Client: Which surface of the target does this binder cover?

Consultant: A patch of helices, loops and a short strand, mixing aromatic, aliphatic and charged side chains, on YhdZ, an uncharacterized amino-acid ABC transporter ATP-binding protein from Escherichia coli.

Client: Here is the target: MSQILLQPANAMITLENVNKWYGQFHVLKNINLTVQPGERIVLCGPSGSGKSTTIRCINHLEEHQQGRIVVDGIELNEDIRNIERVRQEVGMVFQHFNLFPHLTVLQNCTLAPIWVRKMPKKEAEDLAVHYLERVRIAEHAHKFPGQISGGQQQRVAIARSLCMKPKIMLFDEPTSALDPEMVKEVLDTMIGLAQSGMTMLCVTHEMGFARTVADRVIFMDRGEIVEQAAPDEFFAHPKSERTRAFLSQVIH

And the starting minibinder, 63 residues long: EDKEILKKMRKYFEYMKKKYKKEKGLKSDDFSDDELAEFIYEESGLDWNLYLALKPLAKIILN

A model of the two together, with the target as the first chain:
């Protein structure tokens, strides 16, 4: 006899009626979003649409004023302990690489495992080498950030975040500061991460990446989620005129 | 090994401390380790786990 298994929604991230202001400017307007474990989401939209602000609220880099955010079953609220618990499970890669310039590639990766997780140095180094190999940069482990390209630095930043074994990875325009020839290196790294089952939210205009790995593409404009769909539907049959206008500028 | 990392991080903290004092118009080190760490976090755009690593290092280096 077939039984219907009633499983509660086990969302990795939930935003419920989230609103945010910068002074009088209403930057996020009633944002509702649910992200499942292992789901890969691309957020796109014009400058000032709120897409980066949205992912920055998830790790509390930006504070929301109304609504509810739950990450890994923990609500982001005034309790500093809840904020810290969420932040430990969320890795973030920014447009700028933000490596410590005076530490080697390897040292950048081992810093948090050693000092936060109290991991023995040898164990932390083995872990770091493992992830640097996964992003194909291990041959440069003893170099400093200034000795490698921006694309290589960004792959190191990804490996560095992975060394803390986050449940969620947030990417805030990770390729927008790169020369075009370096973009593919970073996108291929992110594709590999997505294929390993990582929960990912990516703010990017790289629509080829979205077509390859995203479960959903979300178009934001003027602080709102305008529409969202699986990539095939989103690109073939955009419903909103604002979405069609945006796509005509990005895809061409 | 550990001593080498602490020396490198001390140079980084001293640089960031000077920057923080200039931006806030401060004449002395009359600010907490947490305030400096938060400034570094916001200024550098570091991952949260890296910010957490800065806290124990700041206590060792600045005190």
């Amino acid at each position: 006899m077939s039984q219907i298994l009633l499983q509660p929604a086990n969302a990795m991230i939930t935003l419920e009626n989230v609103n945010k202001w910068y002074g009088q400017f209403h930057v996020l307007k009633n944002i509702n979003l649910t992200v499942q474990p292992g789901e890969r989401i691309v957020l796109c939209g014009p400058s000032g649409s709120g897409k980066s602000t949205t992912i920055r609220c998830i790790n509390h880099l930006e504070e929301h004023q109304q609504g509810r955010i739950v990450v890994d079953g923990i609500e982001l609220n005034e309790d500093i302990r809840n904020i810290e618990r969420v932040r430990q499970e969320v890795g973030m890669v920014f447009q700028h690489f933000n490596l410590f310039p005076h530490l080697t590639v390897l040292q950048n990766c081992t810093l948090a495992p050693i000092w936060v997780r109290k991991m023995p140095k040898k164990e932390a180094e083995d872990l770091a080498v493992h992830y640097l190999e996964r992003v194909r940069i291990a041959e440069h482990a003893h170099k400093f950030p200034g000795q490698i390209s921006g694309g290589q630095q960004q792959r190191v930043a990804i490996a560095r975040s992975l060394c803390m074994k986050p449940k969620i990875m947030l990417f805030d325009e990770p390729t927008s500061a790169l020369d075009p020839e370096m973009v593919k290196e970073v996108l291929d790294t992110m594709i590999g991460l997505a294929q390993s089952g990582m929960t990912m939210l990516c703010v990017t205009h790289e629509m080829g990446f979205a077509r390859t790995v995203a479960d959903r593409v979300i178009f934001m404009d003027r602080g709102e989620i305008v529409e969202q769909a699986a990539p095939d539907e989103f690109f073939a049959h955009p419903k909103s005129e604002r979405t069609r206008a945006f796509l005509s500028q990005v895809i061409h | 090994e550990d001593k080498e990392i602490l020396k490198k991080m001390r140079k980084y903290f001293e640089y960031m401390k000077k920057k923080y004092k200039k931006e806030k118009g401060l004449k002395s080190d009359d600010f907490s380790d947490d305030e400096l760490a938060e400034f570094i976090y916001e200024e550098s755009g570091l991952d949260w786990n890296l910010y957490l690593a800065l806290k124990p290092l700041a206590k060792i280096i600045l005190n």

How are mutations to the binder assessed?

Consultant: The structures, and every verdict of stronger, weaker or unchanged binding, come from computation rather than measurement. Each design is built on and compared with the best so far, called the reference.

Client: What about glutamine in place of the binder's loop residue Asp47?

Consultant: The starting binder has no reliable placement on the target, so Asp47 has no assignable partners. Predicted binding is about the same. The placement stays uncertain, and the start remains the reference.

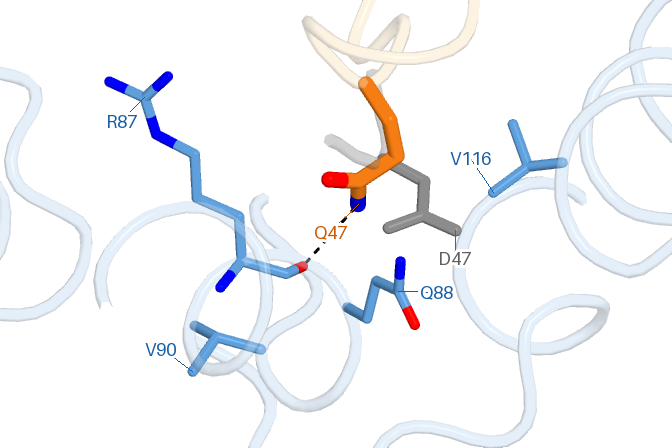
Glutamine (orange) in place of Asp47 (gray), with target Arg87, Gln88, Val90 and Val116 (blue) and the old binder laid onto the new pose. These views use one predicted model apiece and draw its polar contacts as dashes; the text follows the consensus of the predictions, so the two can differ.

Client: And leucine in place of that same Asp47?

Consultant: It scores level with the reference. Leucine rests against target Met164, but that hydrophobic contact seems insufficient, and aspartate stays.

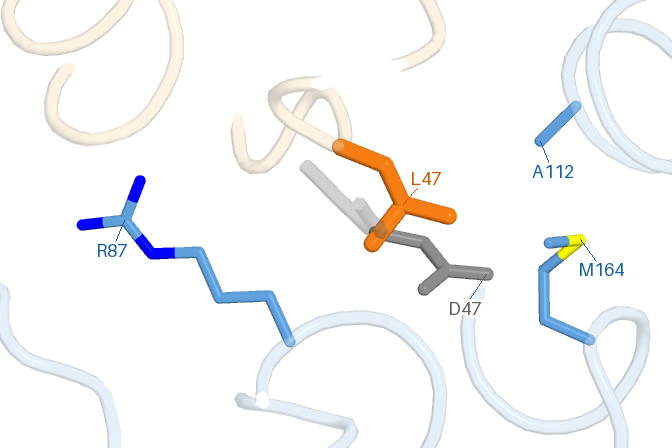
Leucine in place of Asp47, with target Arg87, Ala112 and Met164 and the old binder overlaid on the new pose.

Client: Tryptophan in place of Leu50, in the binder's third helix?

Consultant: Leu50 likewise has no dependable contacts, and predicted binding hardly moves. The indole lies against target Phe100, Asn108, Cys109, Leu111, Ala112 and Arg160. Why this earns nothing is unclear; leucine stays.

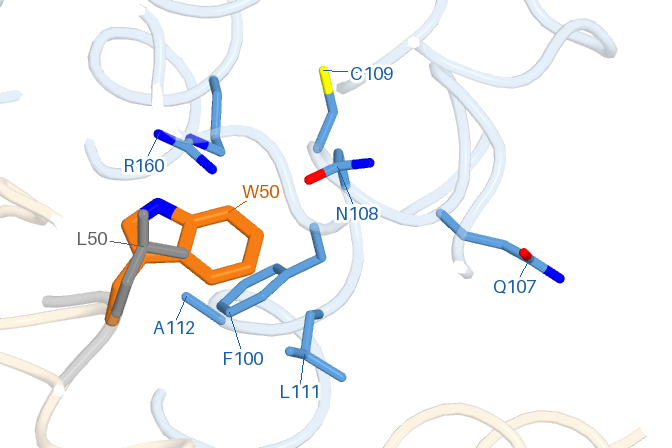
Tryptophan in place of Leu50, with target Phe100, Leu111, Ala112 and Arg160.

Client: Aspartate in place of Glu4 in the first helix, plus tyrosine in place of Trp48 in the third?

Consultant: Neither old residue has defined partners. This design scores above the start and becomes the reference. Tyr48 packs against target Glu84, Arg87 and Gln88, while Asp4 grazes target Gln107. A hydroxyl-bearing ring may suit that polar patch, but the two contributions cannot be separated here.

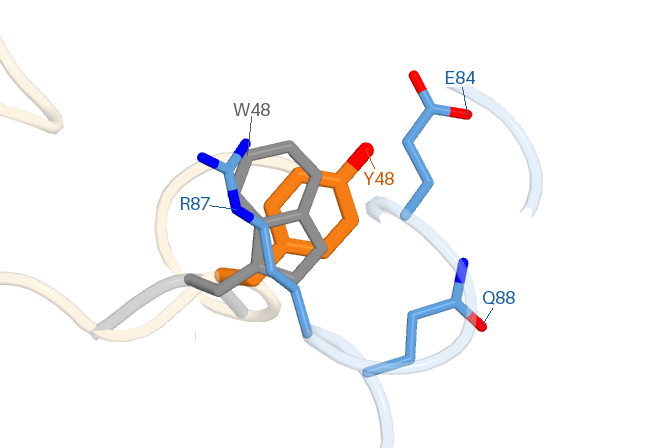
Tyrosine in place of Trp48, with target Glu84, Arg87 and Gln88.

Client: What happens with aspartate in place of Leu57?

Consultant: That third-helix leucine leans on target Leu111 and Trp115. The design scores about the same, so the reference stands. Aspartate finds no steady partner and the binder shifts: its Asp2 meets target Trp115, its Met9 meets Leu111, and its Tyr12 moves from Pro101 to His102. Meanwhile binder Leu6 and Lys11 leave target Trp115 and His102, respectively. The gains may offset the losses.

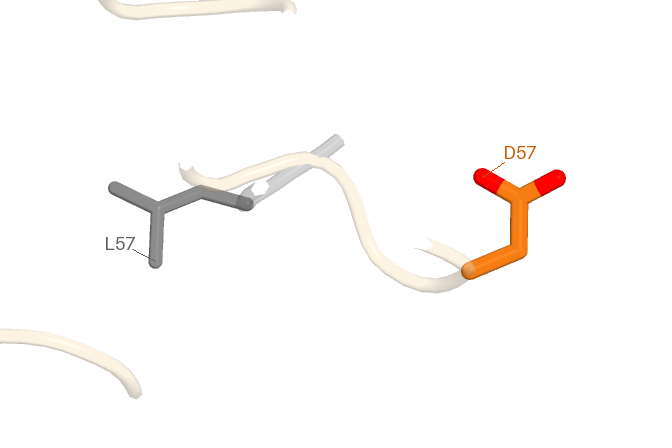
Aspartate in place of Leu57, with the old binder overlaid on the new pose and no target residue near enough to draw.

Client: Glutamate in place of Gly45, in the loop before the third helix?

Consultant: The glycine only brushes target Phe94 and Asn98. Predicted binding is stronger, giving a new reference. Glu45 forms a salt bridge with target Arg56, packs against Phe94 and makes a backbone hydrogen bond to Asn98. Binder Asp47 also gains a hydrogen bond to the backbone of target Met92. Reaching a complementary charge probably helps anchor the loop.

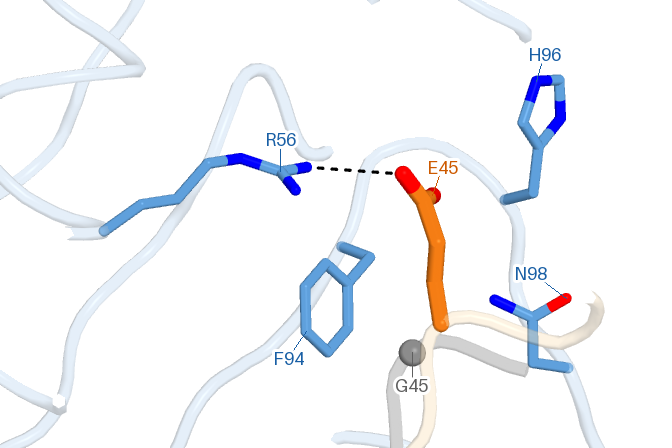
Glutamate in place of Gly45, with target Arg56, Phe94, His96 and Asn98.

Client: Tyrosine in place of Lys11?

Consultant: This first-helix lysine lies against target His102. Predicted binding is essentially unchanged, and lysine stays. Tyrosine touches the same histidine, so a ring apparently adds little.

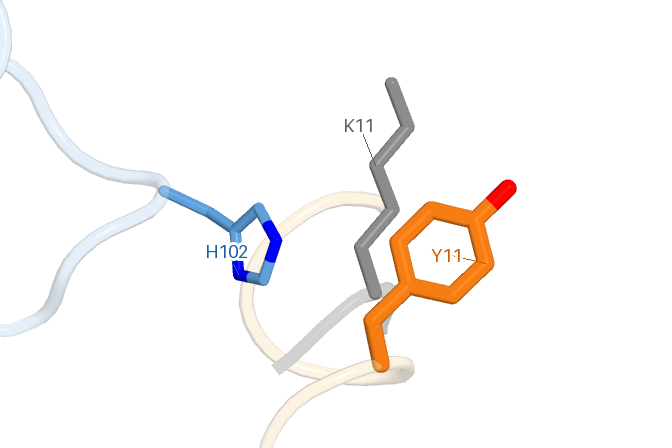
Tyrosine in place of Lys11, with target His102.

Client: And valine in place of Met9, in the same helix?

Consultant: Met9 nestles against target Phe100 and Leu103. The design scores far below the reference and is dropped. The binder can no longer be placed reliably. Short, beta-branched valine probably cannot reach that hydrophobic patch, and it is also less comfortable in a helix.

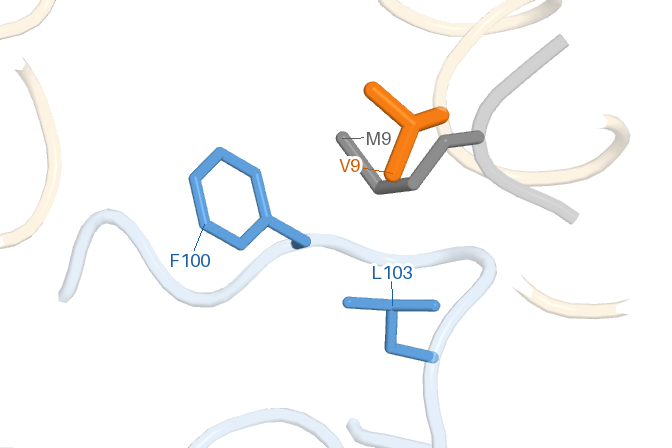
Valine in place of Met9, with target Phe100 and Leu103.

Client: How about glutamate in place of Asp4, with phenylalanine in place of Asn49?

Consultant: Asp4 now hydrogen-bonds to target Gln107, and Asn49, in the third helix, touches target Met164. This is expected to be a weaker binder, so neither mutation is kept. Glu4 has no stable contact, while Phe49 spreads over target Gln88, Val90, Gly91, Ser161, Met164 and Pro166. The lost hydrogen bond or crowding by the ring could be responsible.

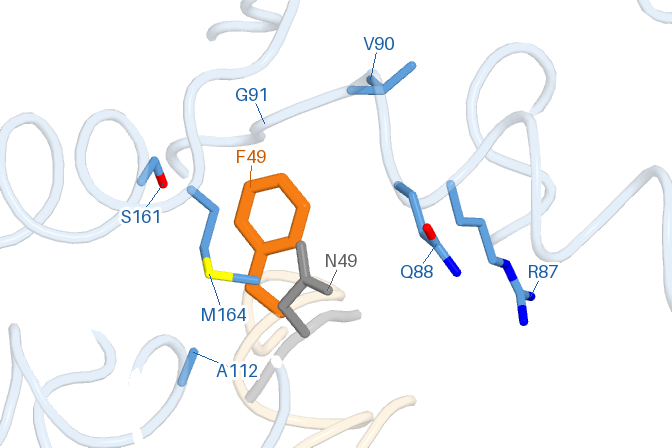
Phenylalanine in place of Asn49, with target Gln88, Val90, Gly91, Ser161 and Met164.

Client: Isoleucine in place of Leu46?

Consultant: This loop leucine contacts target Phe100. The two designs score alike, and leucine remains. Isoleucine only skims target Phe94, Asn98 and Phe100, suggesting that looser packing is tolerated here.

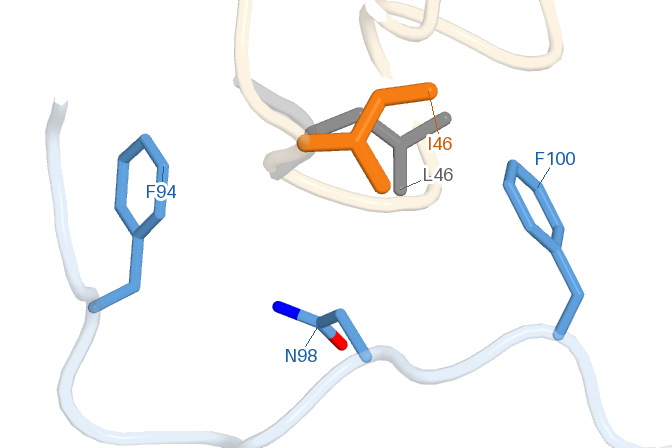
Isoleucine in place of Leu46, with target Phe94, Asn98 and Phe100.

Client: What does isoleucine do in place of Pro56?

Consultant: The proline sits in the third helix against target Trp115. The design is expected to be a stronger binder and takes over as the reference. Ile56 reaches target Val116 as well as Trp115. Binder Leu46 picks up target Asn98, although the hydrogen bonds from binder Glu45 to Asn98 and Asp47 to Met92 disappear. Wider hydrophobic coverage may explain the gain, as may restoring the backbone NH that proline denies a helix.

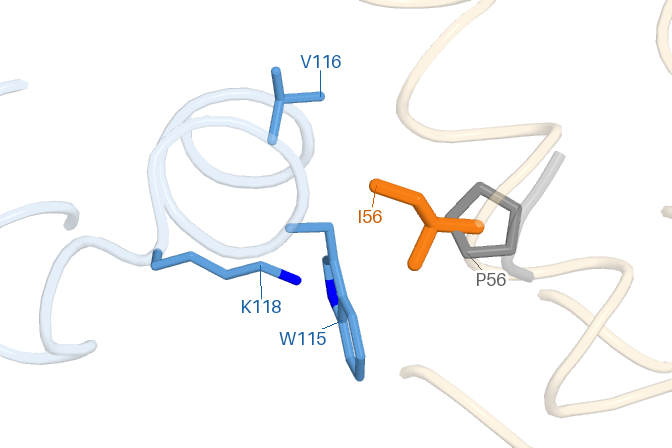
Isoleucine in place of Pro56, with target Trp115, Val116 and Lys118.

Client: Glutamate in place of each of Tyr15, Ser44 and Asp47?

Consultant: Tyr15, in the first helix, has no consistent partner. Ser44, in the second, makes a backbone hydrogen bond to target Asn98, and Asp47 hydrogen-bonds to target Ser161. The combination scores above the reference and replaces it.

Glu15 hydrogen-bonds to target His102, and Glu44 retains the backbone bond. Glu47 both bonds to and packs against Ser161, and hydrogen-bonds to the backbone of target Met92. Elsewhere, binder Met9 and Lys11 regain target Phe100 and His102, while binder Tyr12, Leu46 and Ile56 lose target His102, Asn98 and Val116, respectively. Glutamate's reach plausibly helps it find hydrogen-bond donors, but no single mutation can take the credit.

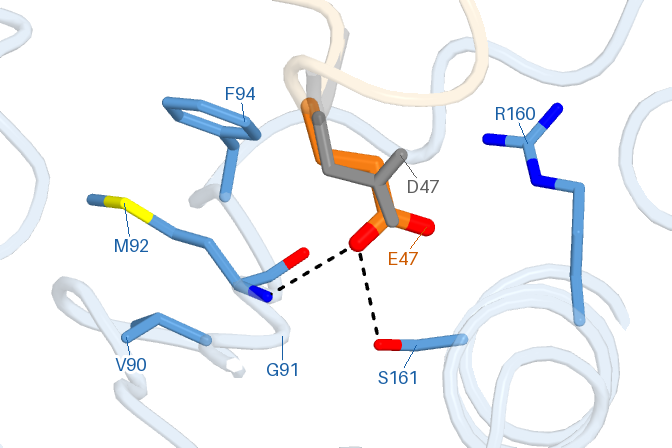
Glutamate in place of Asp47, with target Met92, Phe94, Arg160 and Ser161.

Client: Methionine in place of Lys11?

Consultant: Lysine again rests on target His102. Predicted binding holds steady, and so does the reference. Methionine keeps that contact, and binder Ile56 recovers target Val116. As with tyrosine, the positive charge appears dispensable.

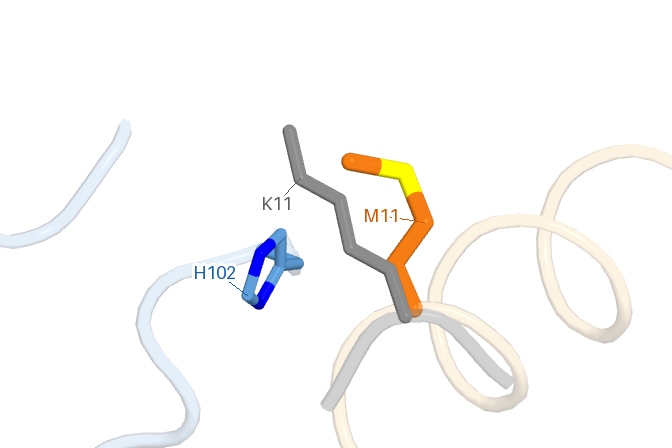
Methionine in place of Lys11, with target His102.

Client: And valine in place of Leu52?

Consultant: From the third helix, Leu52 spans target Gln88 and Val116. The design scores on a par with the reference and is not adopted. Valine reaches only Val116, so the Gln88 contact probably contributes little.

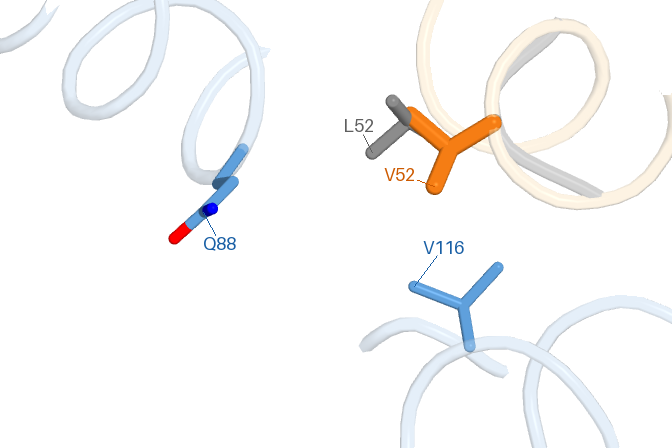
Valine in place of Leu52, with target Gln88 and Val116.

Client: Leucine in place of Met9, together with arginine in place of Leu50?

Consultant: Both old residues touch target Phe100; Met9 also meets target Leu103, and Leu50 target Arg160. Predicted binding is much weaker, and both mutations are discarded. Leu9 keeps only Leu103. Arg50 retains leucine's partners and hydrogen-bonds to the backbone of target Asn98, but brings its positive charge close to Arg160. Binder Asp4, Leu6 and Tyr12 lose target Gln107, Trp115 and Pro101, respectively. Repulsion and a loosened first helix are both plausible causes, and neither mutation is isolated.

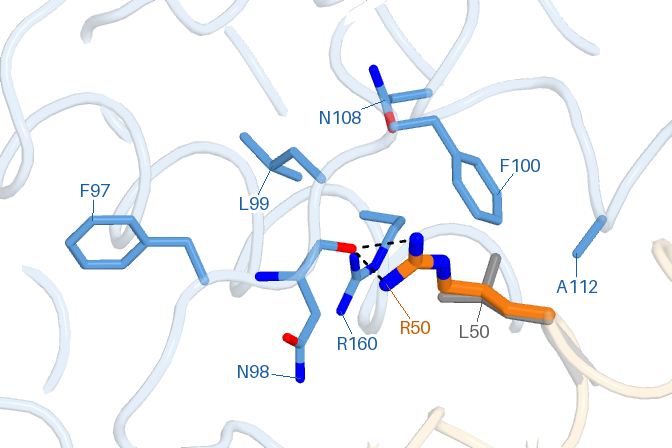
Arginine in place of Leu50, with target Asn98, Phe100 and Arg160.

Client: What about threonine in place of Lys8?

Consultant: This first-helix lysine lies along target His102 and Leu103 and hydrogen-bonds to Gln107. The design scores below the reference, so lysine stays. Threonine preserves the packing but not the bond. Binder Ile5 gains target Leu103, yet binder Asp4, Met9 and Tyr12 lose target Gln107, Phe100 and Pro101, respectively. Lysine's long reach probably helps seat the helix.

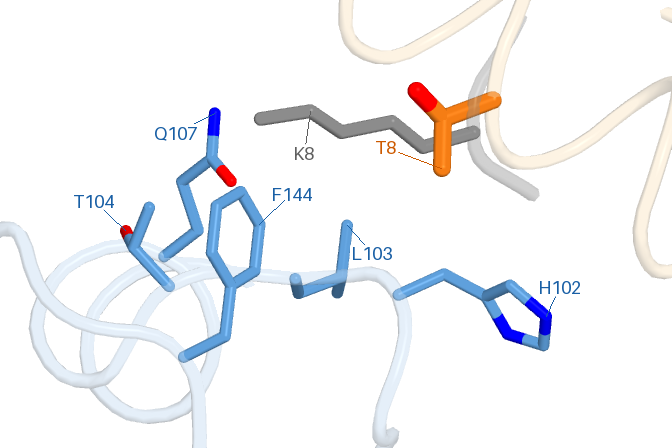
Threonine in place of Lys8, with target His102, Leu103 and Gln107.

Client: Serine in place of Asn49?

Consultant: Asn49 now hydrogen-bonds to the backbone of target Gln88 and touches Met164. There is no appreciable change in predicted binding, and asparagine stays. Serine keeps only Met164; binder Tyr48 loses target Gln88, while binder Ile56 gains Val116. The hydrogen bond seems either minor or compensated.

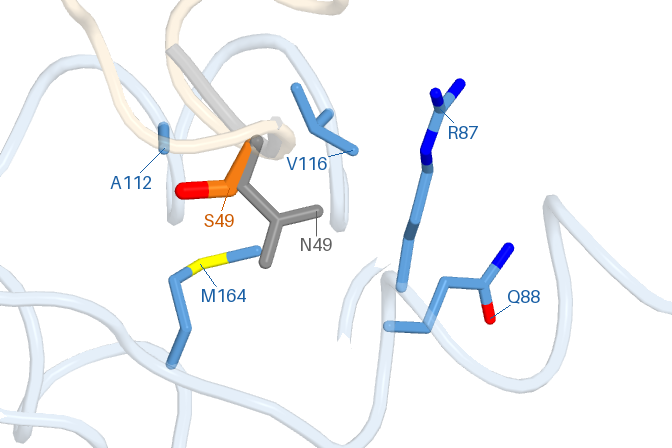
Serine in place of Asn49, with target Gln88, Val116 and Met164.

Client: Which design is best overall?

Consultant: The one carrying Asp4, Glu15, Glu44, Glu45, Glu47, Tyr48 and Ile56. It scores far above the start and has a confidently predicted interface. Its sequence is: EDKDILKKMRKYFEEMKKKYKKEKGLKSDDFSDDELAEFIYEEEELEYNLYLALKILAKIILN

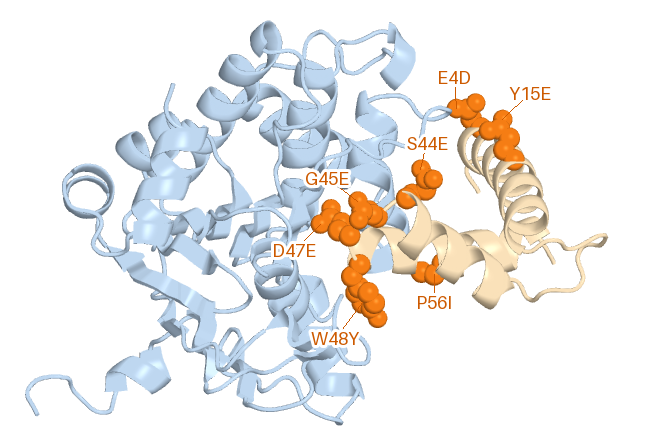
The final complex, with the target pale blue, the binder pale orange and side chains that differ from the start as orange spheres.

Client: So what does this target want from a binder?

Consultant: The predictions favor a hydrophobic center with polar anchors around it. Binder Met9, Tyr12, Leu46, Leu50 and Leu54 gather around target Phe100, with a long, flexible side chain preferred at position 9. Binder Leu6, Ile56, Leu57 and Ile60 cover target Trp115, with isoleucine favored over proline at 56.

Among the anchors, they favor binder Glu45 facing target Arg56, and a long hydrogen-bond donor at 8 reaching target Gln107. Carboxylates at binder positions 4, 15 and 47 and tyrosine at 48 also fit, though their support comes from combined mutations. Positions 11, 46 and 52 tolerate the alternatives tried, and 49 accepts serine.

The predictions argue against short, branched side chains at binder positions 8 and 9. Less certainly, because these mutations come paired with others, they disfavor a bulky ring at 49 and a positive charge at 50, beside target Arg160.